# Substitutions in a minibinder against YfbV

A binder to a surface that mixes charged and nonpolar side chains must bury greasy groups without stranding charges away from water or a partner. A site spread over several helices and loops of YfbV, the terminus macrodomain insulation protein of Alteromonas, posed this problem for a 66-residue minibinder. All structures and binding outcomes here came from prediction, and none was measured.

Target sequence, possibly a single domain: MSQSVANIFRDGQAYMNTWPVRKELYAYFPDSRVVATTKFALKVMPPMAVLASAIMINTFGYEYLPQALAIGAFFLSLPMQGLFWLGHRSNQTLPPQLKQWYHNIHAKMSAHGCQISALKSRPHYKELAQLLKVAFEDVDKMFTRNWFQ

Starting binder: QSFFHHFFHFGGFYFFIEILDEIIEEAKKDPDDPFLQAIADPYDDHIDDDDDDDDKKVLKFLGLLP

Structure prediction before any mutation:
């Protein structure tokens, strides 16, 4: 049980670090918004949890420790919700329209000599994210090839 | 309460995303507001928004733009 939950969060972290966070992708994929928000929450919510809990104890005393912990847990739950969503998302198979698009761009990138992973017959969102990451990371190479090809 | 946890898991995080997006938009319009910039600065660290022309060329290659 705990390994299964840890695997989801690990997959979510990997997916979050794979997905290219480009503002141009916001219109096409909700994943971009979820990734950006989760990264923000991971950075900001731990200190906010400590601060909010400390303020509550300082204002109301140690008899309010359970309430202070509940507030802290709420702040920490936000990045955890994001990671859980991303982990679950990354392991979902692509719907048929995205599967077809994945195959098309994989073929195009392969034809242009991009270093990409082998084509998957049942791709998941993590395979799509990996493909997109290579596409955006190789921008200079793709446009340089257009001049010489 | 199972219902409340389920709602919080999906509805609360989505609501958090929407509020954060609104705050980020307001921060872009008012770069001198220290409150908005304190929220926006950590958020913007995770978004690559340089070189829009190259990103548009990649989007055209991917078939997302005409």
């Amino acid at each position: 049980m705990s390994q299964s939950v840890a695997n989801i969060f690990r997959d979510g972290q990997a997916y979050m670090n794979t997905w290219p966070v480009r503002k141009e992708l916001y219109a096409y994929f909700p994943d971009s918004r979820v990734v950006a928000t989760t990264k923000f929450a991971l950075k900001v919510m731990p200190p906010m949890a400590v601060l909010a809990s400390a303020i509550m104890i300082n204002t109301f005393g140690y008899e309010y420790l359970p309430q202070a912990l509940a507030i802290g847990a709420f702040f920490l739950s936000l990045p955890m919700q994001g990671l859980f969503w991303l982990g679950h998302r990354s392991n979902q198979t692509l719907p048929p329209q995205l599967k077809q698009w994945y195959h098309n761009i994989h073929a195009k990138m392969s034809a242009h000599g991009c270093q990409i992973s082998a084509l998957k017959s049942r791709p998941h969102y993590k395979e799509l994210a990996q493909l997109l990451k290579v596409a955006f990371e190789d921008v200079d190479k793709m446009f340089t090839r257009n001049w010489f090809q | 309460q199972s219902f409340f946890h389920h709602f919080f898991h999906f509805g609360g995080f989505y609501f958090f995303i929407e509020i954060l997006d609104e705050i980020i938009e307001e921060a872009k319009k008012d770069p001198d507001d220290p409150f908005l910039q304190a929220i926006a600065d950590p958020y913007d660290d995770h978004i690559d928004d340089d070189d829009d022309d190259d990103d548009k060329k990649v989007l055209k290659f991917l078939g997302l733009l005409p």

Each mutant was made from the incumbent, the best design to that point, and compared with it. Residues belong to the binder unless assigned to the target.

## F13S and D49S

F13S in helix 2 with D49S in a loop was inferior by the score. Neither this mutant nor the starting design docked reliably, so contacts could not explain the difference. The starting design remained the incumbent.

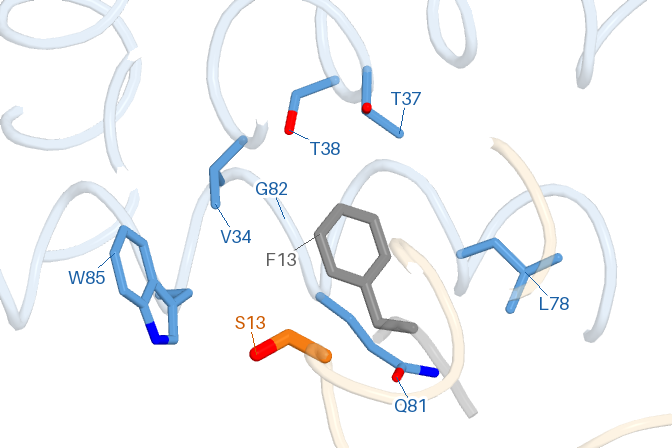
F13S near target V34, T37, L78 and Q81, with the old side chain gray, the new one orange and target residues blue. Each close-up shows one of several predicted models, with close polar atoms joined by dashes; the discussion ignores those that don't recur across predictions.

## K57N and L62F

Predicted affinity fell with K57N and L62F, both in helix 4, and they were discarded. Placement on the target remained too uncertain to interpret.

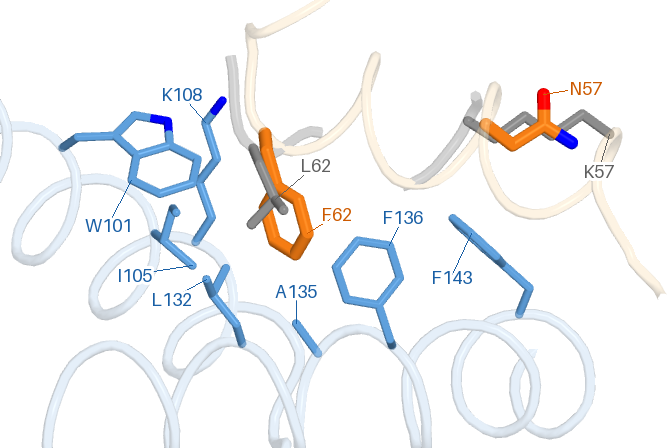
L62F and K57N with target W101, I105, F136 and F143.

## D21E and D55V

With D21E in helix 2 and D55V in helix 4, predicted affinity rose, and the mutant became the incumbent. A credible binding mode emerged, in which E21 formed a salt bridge with target R33 and V55 lay against target R22 and E24. Glutamate's longer reach may have helped, as may removing an acid beside target E24.

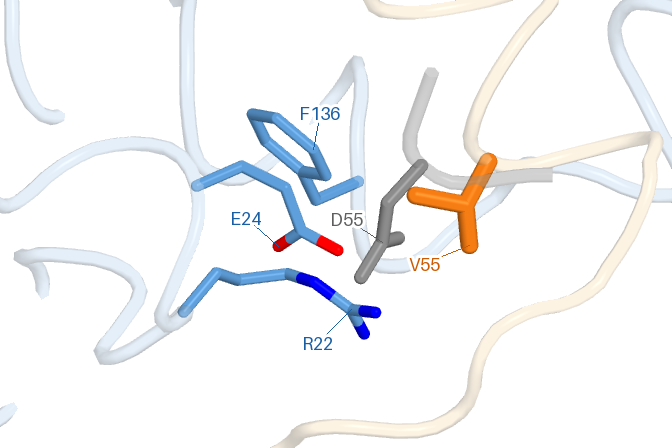
D55V with target R22, E24 and F136.

## E21I and D51A

Combining E21I with the loop substitution D51A made predicted affinity fall sharply, and neither was kept. E21 had paired with target R33, and D51 with target K23, though close to the like charge of target E24. The mutant had no dependable placement, plausibly because both salt bridges were removed together.

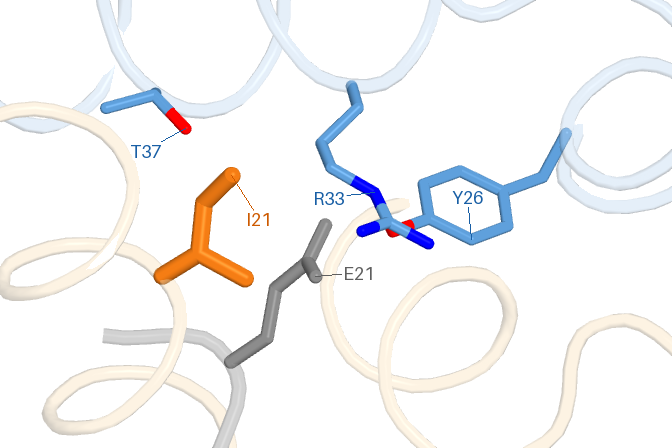
E21I with target Y26, R33 and T37.

## I39V and H46V

The helix 3 pair I39V and H46V proved superior by the score and was carried forward. V39 touched target F40, as isoleucine had. V46 kept histidine's contact with target K39 and added target A36, suggesting that a compact nonpolar group suited this spot, although its effect was not isolated.

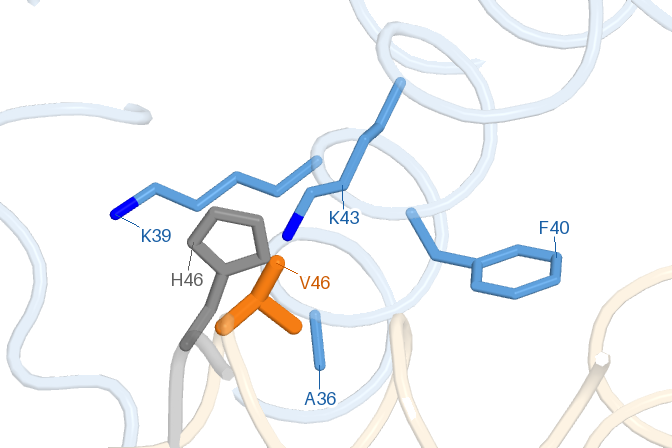
H46V with target A36, K39, F40 and K43.

## F4Y and L59M

F4Y in helix 1 and L59M in helix 4 left predicted affinity essentially unchanged, and the incumbent stood. Position 4 made no lasting target contact in either form. M59 reached target L25 in addition to leucine's partner, target E24, without evident benefit.

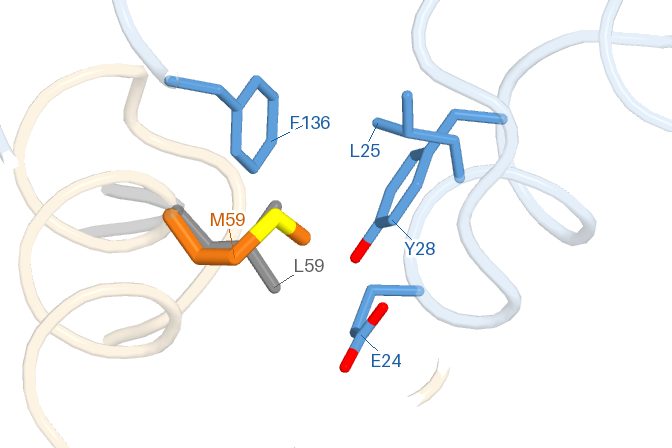
L59M with target E24, L25, Y28 and F136.

## F13Y and L20A

Predicted affinity fell steeply with F13Y and L20A in helix 2, and both were dropped. F13 had nestled against target T37, L78, Q81 and G82. Tyrosine lost target T37 and hydrogen-bonded to target T38, while A20 kept target F40 but also lost T37. The new hydrogen bonds may not have repaid the cost of accommodating a hydroxyl, or alanine may have left a gap.

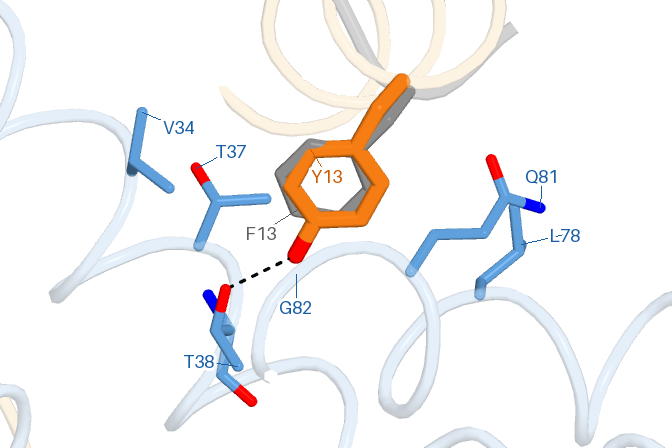
F13Y with target T37, T38, L78, Q81 and G82.

## L20I and D49Q

The mutant carrying L20I and D49Q was level by the score and was not adopted. I20 retained target F40 but not T37, so losing that contact alone probably did not account for the preceding fall. Position 49 only grazed target R22 in either form, while D50 gained a salt bridge to that arginine.

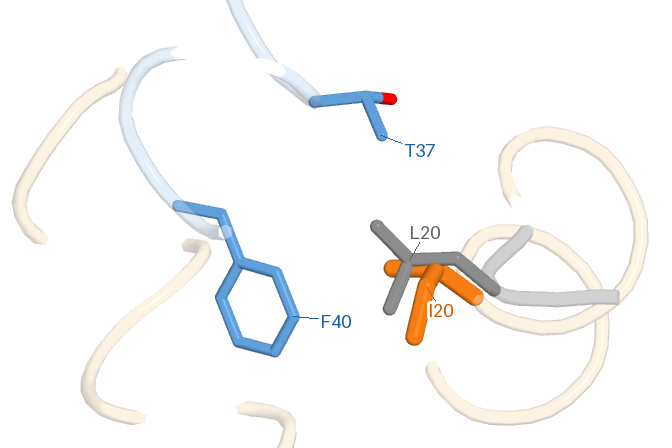
L20I with target T37 and F40.

## F13P and Y43V

F13P with Y43V in helix 3 was far inferior by the score and was rejected. Y43 had hydrogen-bonded to target Y26 and rested on target A36 and F40, while F13 had engaged target L78 and its neighbors. The mutant no longer docked reliably. Removing two interface rings could explain this, as could distortion of helix 2 by proline.

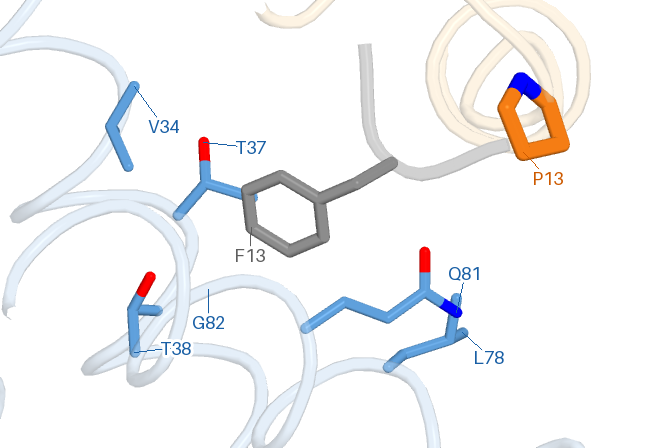
F13P, with the mutant laid onto the earlier design's pose, beside target T37, L78, Q81 and G82.

## F8Q and F61D

When F8Q in helix 1 accompanied F61D in helix 4, predicted affinity fell, leaving the incumbent in place. Position 8 had no persistent target partner before or after. D61 preserved a backbone hydrogen bond to target K108 but lost the ring's packing on target K108 and M109, and V58 lost target A135 and F136. Reduced nonpolar contact was the likely cause.

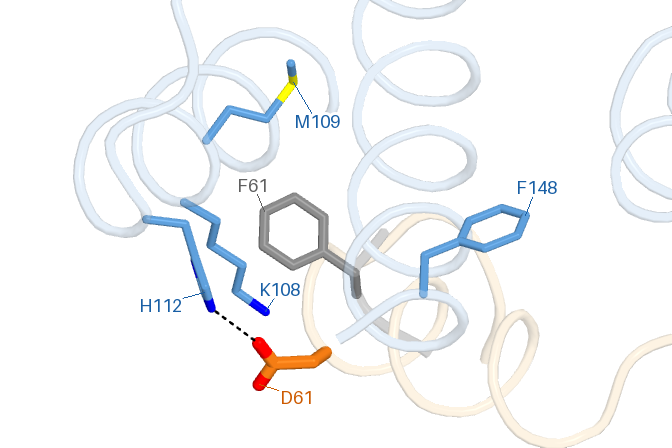
F61D with target K108, M109, H112 and F148.

## I17V and D49N

Predicted affinity held steady with I17V in helix 2 and D49N, so neither was retained. The shorter valine kept target R33 and T37 but no longer reached target V34, a contact that seemed dispensable. N49, like aspartate, merely brushed target R22.

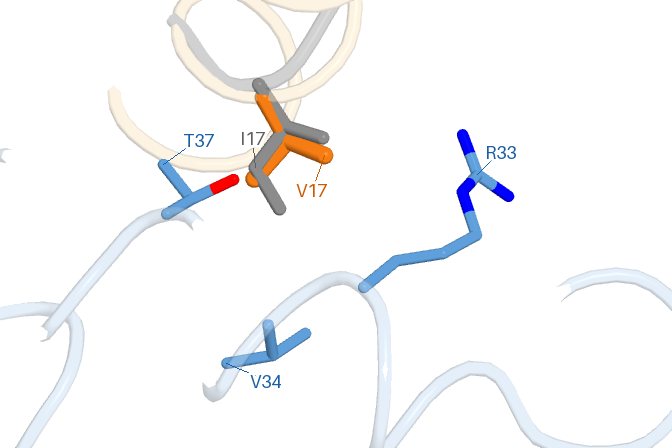
I17V with target R33, V34 and T37.

## I17M and L64A

I17M with the loop substitution L64A was comparable by the score, and the incumbent stayed. Methionine preserved the contacts with target R33, V34 and T37. A64 gave up leucine's packing and backbone hydrogen bond with target Y28 and scarcely reached target W101. L65 moved against target Y28, perhaps compensating.

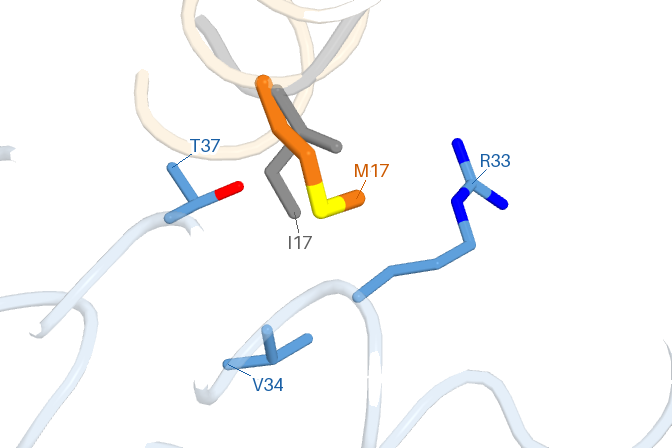
I17M with target R33, V34 and T37.

## D51N and L62K

A large fall in predicted affinity followed D51N and L62K, which were discarded. Position 51 had no stable target contact in either design. L62 had sat among target I105, L132 and F136, with a backbone hydrogen bond to target W101. Lysine instead paired with target D138 and touched target V139, and V58 lost target A135 and F136. A charge facing a nonpolar patch had probably displaced helix 4.

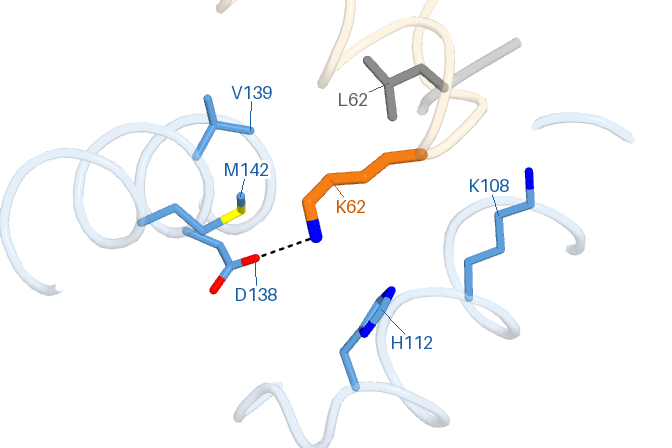
L62K, with the old binder laid onto the new pose, beside target K108, D138, V139 and M142.

## I17L and D44N

I17L with D44N in helix 3 was superior by the score and became the incumbent. Leucine touched the same target R33, V34 and T37, and N44 only skimmed target K23, where aspartate had lacked a regular partner. Elsewhere, F13 gained target V34 and Y14 lost a hydrogen bond to target W85. These contacts offered no clear explanation, although leucine generally favors helices more than isoleucine does.

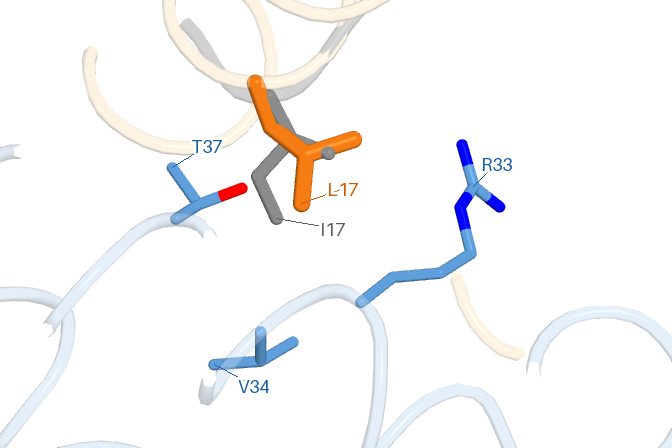
I17L with target R33, V34 and T37.

## P42I and V58T

P42I in helix 3 and V58T in helix 4 made little difference to predicted affinity and were not kept. I42 retained target F40 and V44 but lost target K43. T58, similar in shape to valine, retained target A135 and F136 but lost target V139. Both positions appeared to tolerate some change.

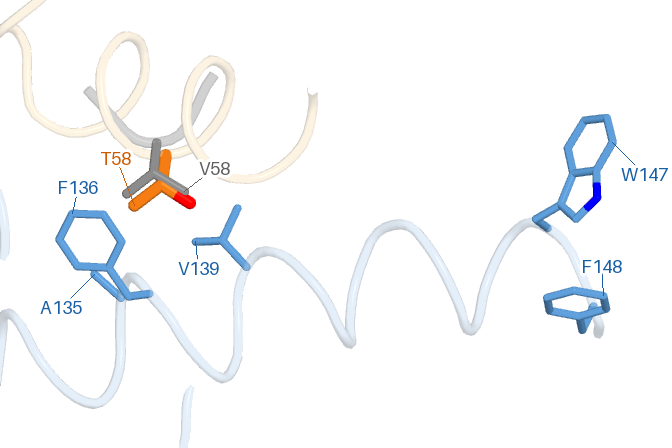
V58T with target A135, F136 and V139.

## H9P and F10Y

The helix 1 substitutions H9P and F10Y roughly matched the incumbent by the score and did not replace it. Position 9 made no consistent target contact as either residue. Y10 kept the ring's contacts with target F84 and W85 and added target Q81, apparently finding room for its hydroxyl.

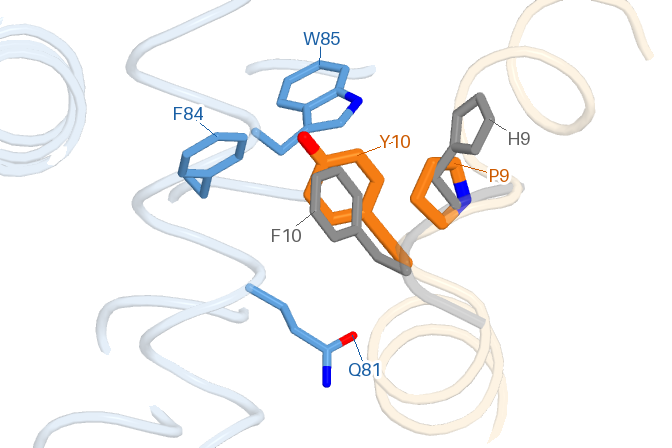
F10Y and H9P with target Q81, F84 and W85.

## D54K, K57R and L64F

Predicted affinity rose with D54K, K57R and L64F, and all three were kept. In helix 4, D54 had touched target V139 while facing the like charge of target D140. K54 instead lay against that acid and hydrogen-bonded to the backbone of target F136. R57 exchanged lysine's packing on target F143 and F148 for a salt bridge with target D140. F64 added target F29 to leucine's contacts with target Y28 and W101. Better charge matching and broader aromatic contact could each have contributed.

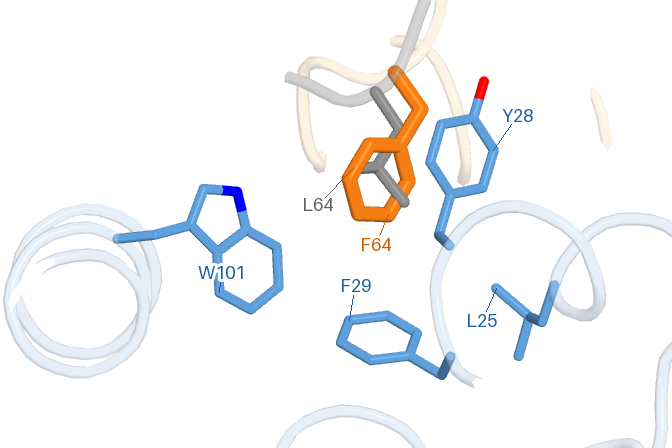
L64F with target L25, Y28, F29 and W101.

## The resulting design

That mutant was the best overall, far superior to the start by the score, and its interface was predicted with confidence. It carried I17L, D21E, I39V, D44N, H46V, D54K, D55V, K57R and L64F.

Final binder: QSFFHHFFHFGGFYFFLEILEEIIEEAKKDPDDPFLQAVADPYNDVIDDDDDDKVKRVLKFLGFLP

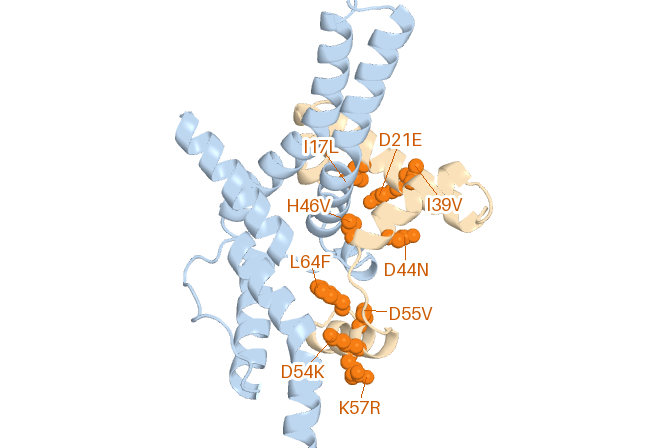
The final complex, with the target pale blue, the binder pale orange and side chains that differ from the start as orange spheres.

## What the predictions favored

Because substitutions came in groups, preferences at single positions remained inferences. Along helices 2 and 3, the predictions favored phenylalanine at 13 against target L78, Q81 and G82, leucine at 17, a bulky aliphatic residue at 20 and a compact valine at 46. Tyrosine at 43 and the never-varied F16 helped cover target F40. Toward the binder's C terminus, they favored phenylalanine at 61 on target K108 and M109, leucine at 62 by target W101 and L132, and phenylalanine at 64 among target Y28, F29 and W101.

Favored charges complemented their surroundings: glutamate at 21 for target R33, basic residues at 54 and 57 for target D140, and neutral valine at 55 beside target E24. The predictions argued against charges at 61 or 62, against replacing F13 with serine, tyrosine or proline, and against stripping side-chain bulk from 20 or 43. New hydrogen bonds or salt bridges did not rescue mutants that gave up this nonpolar packing.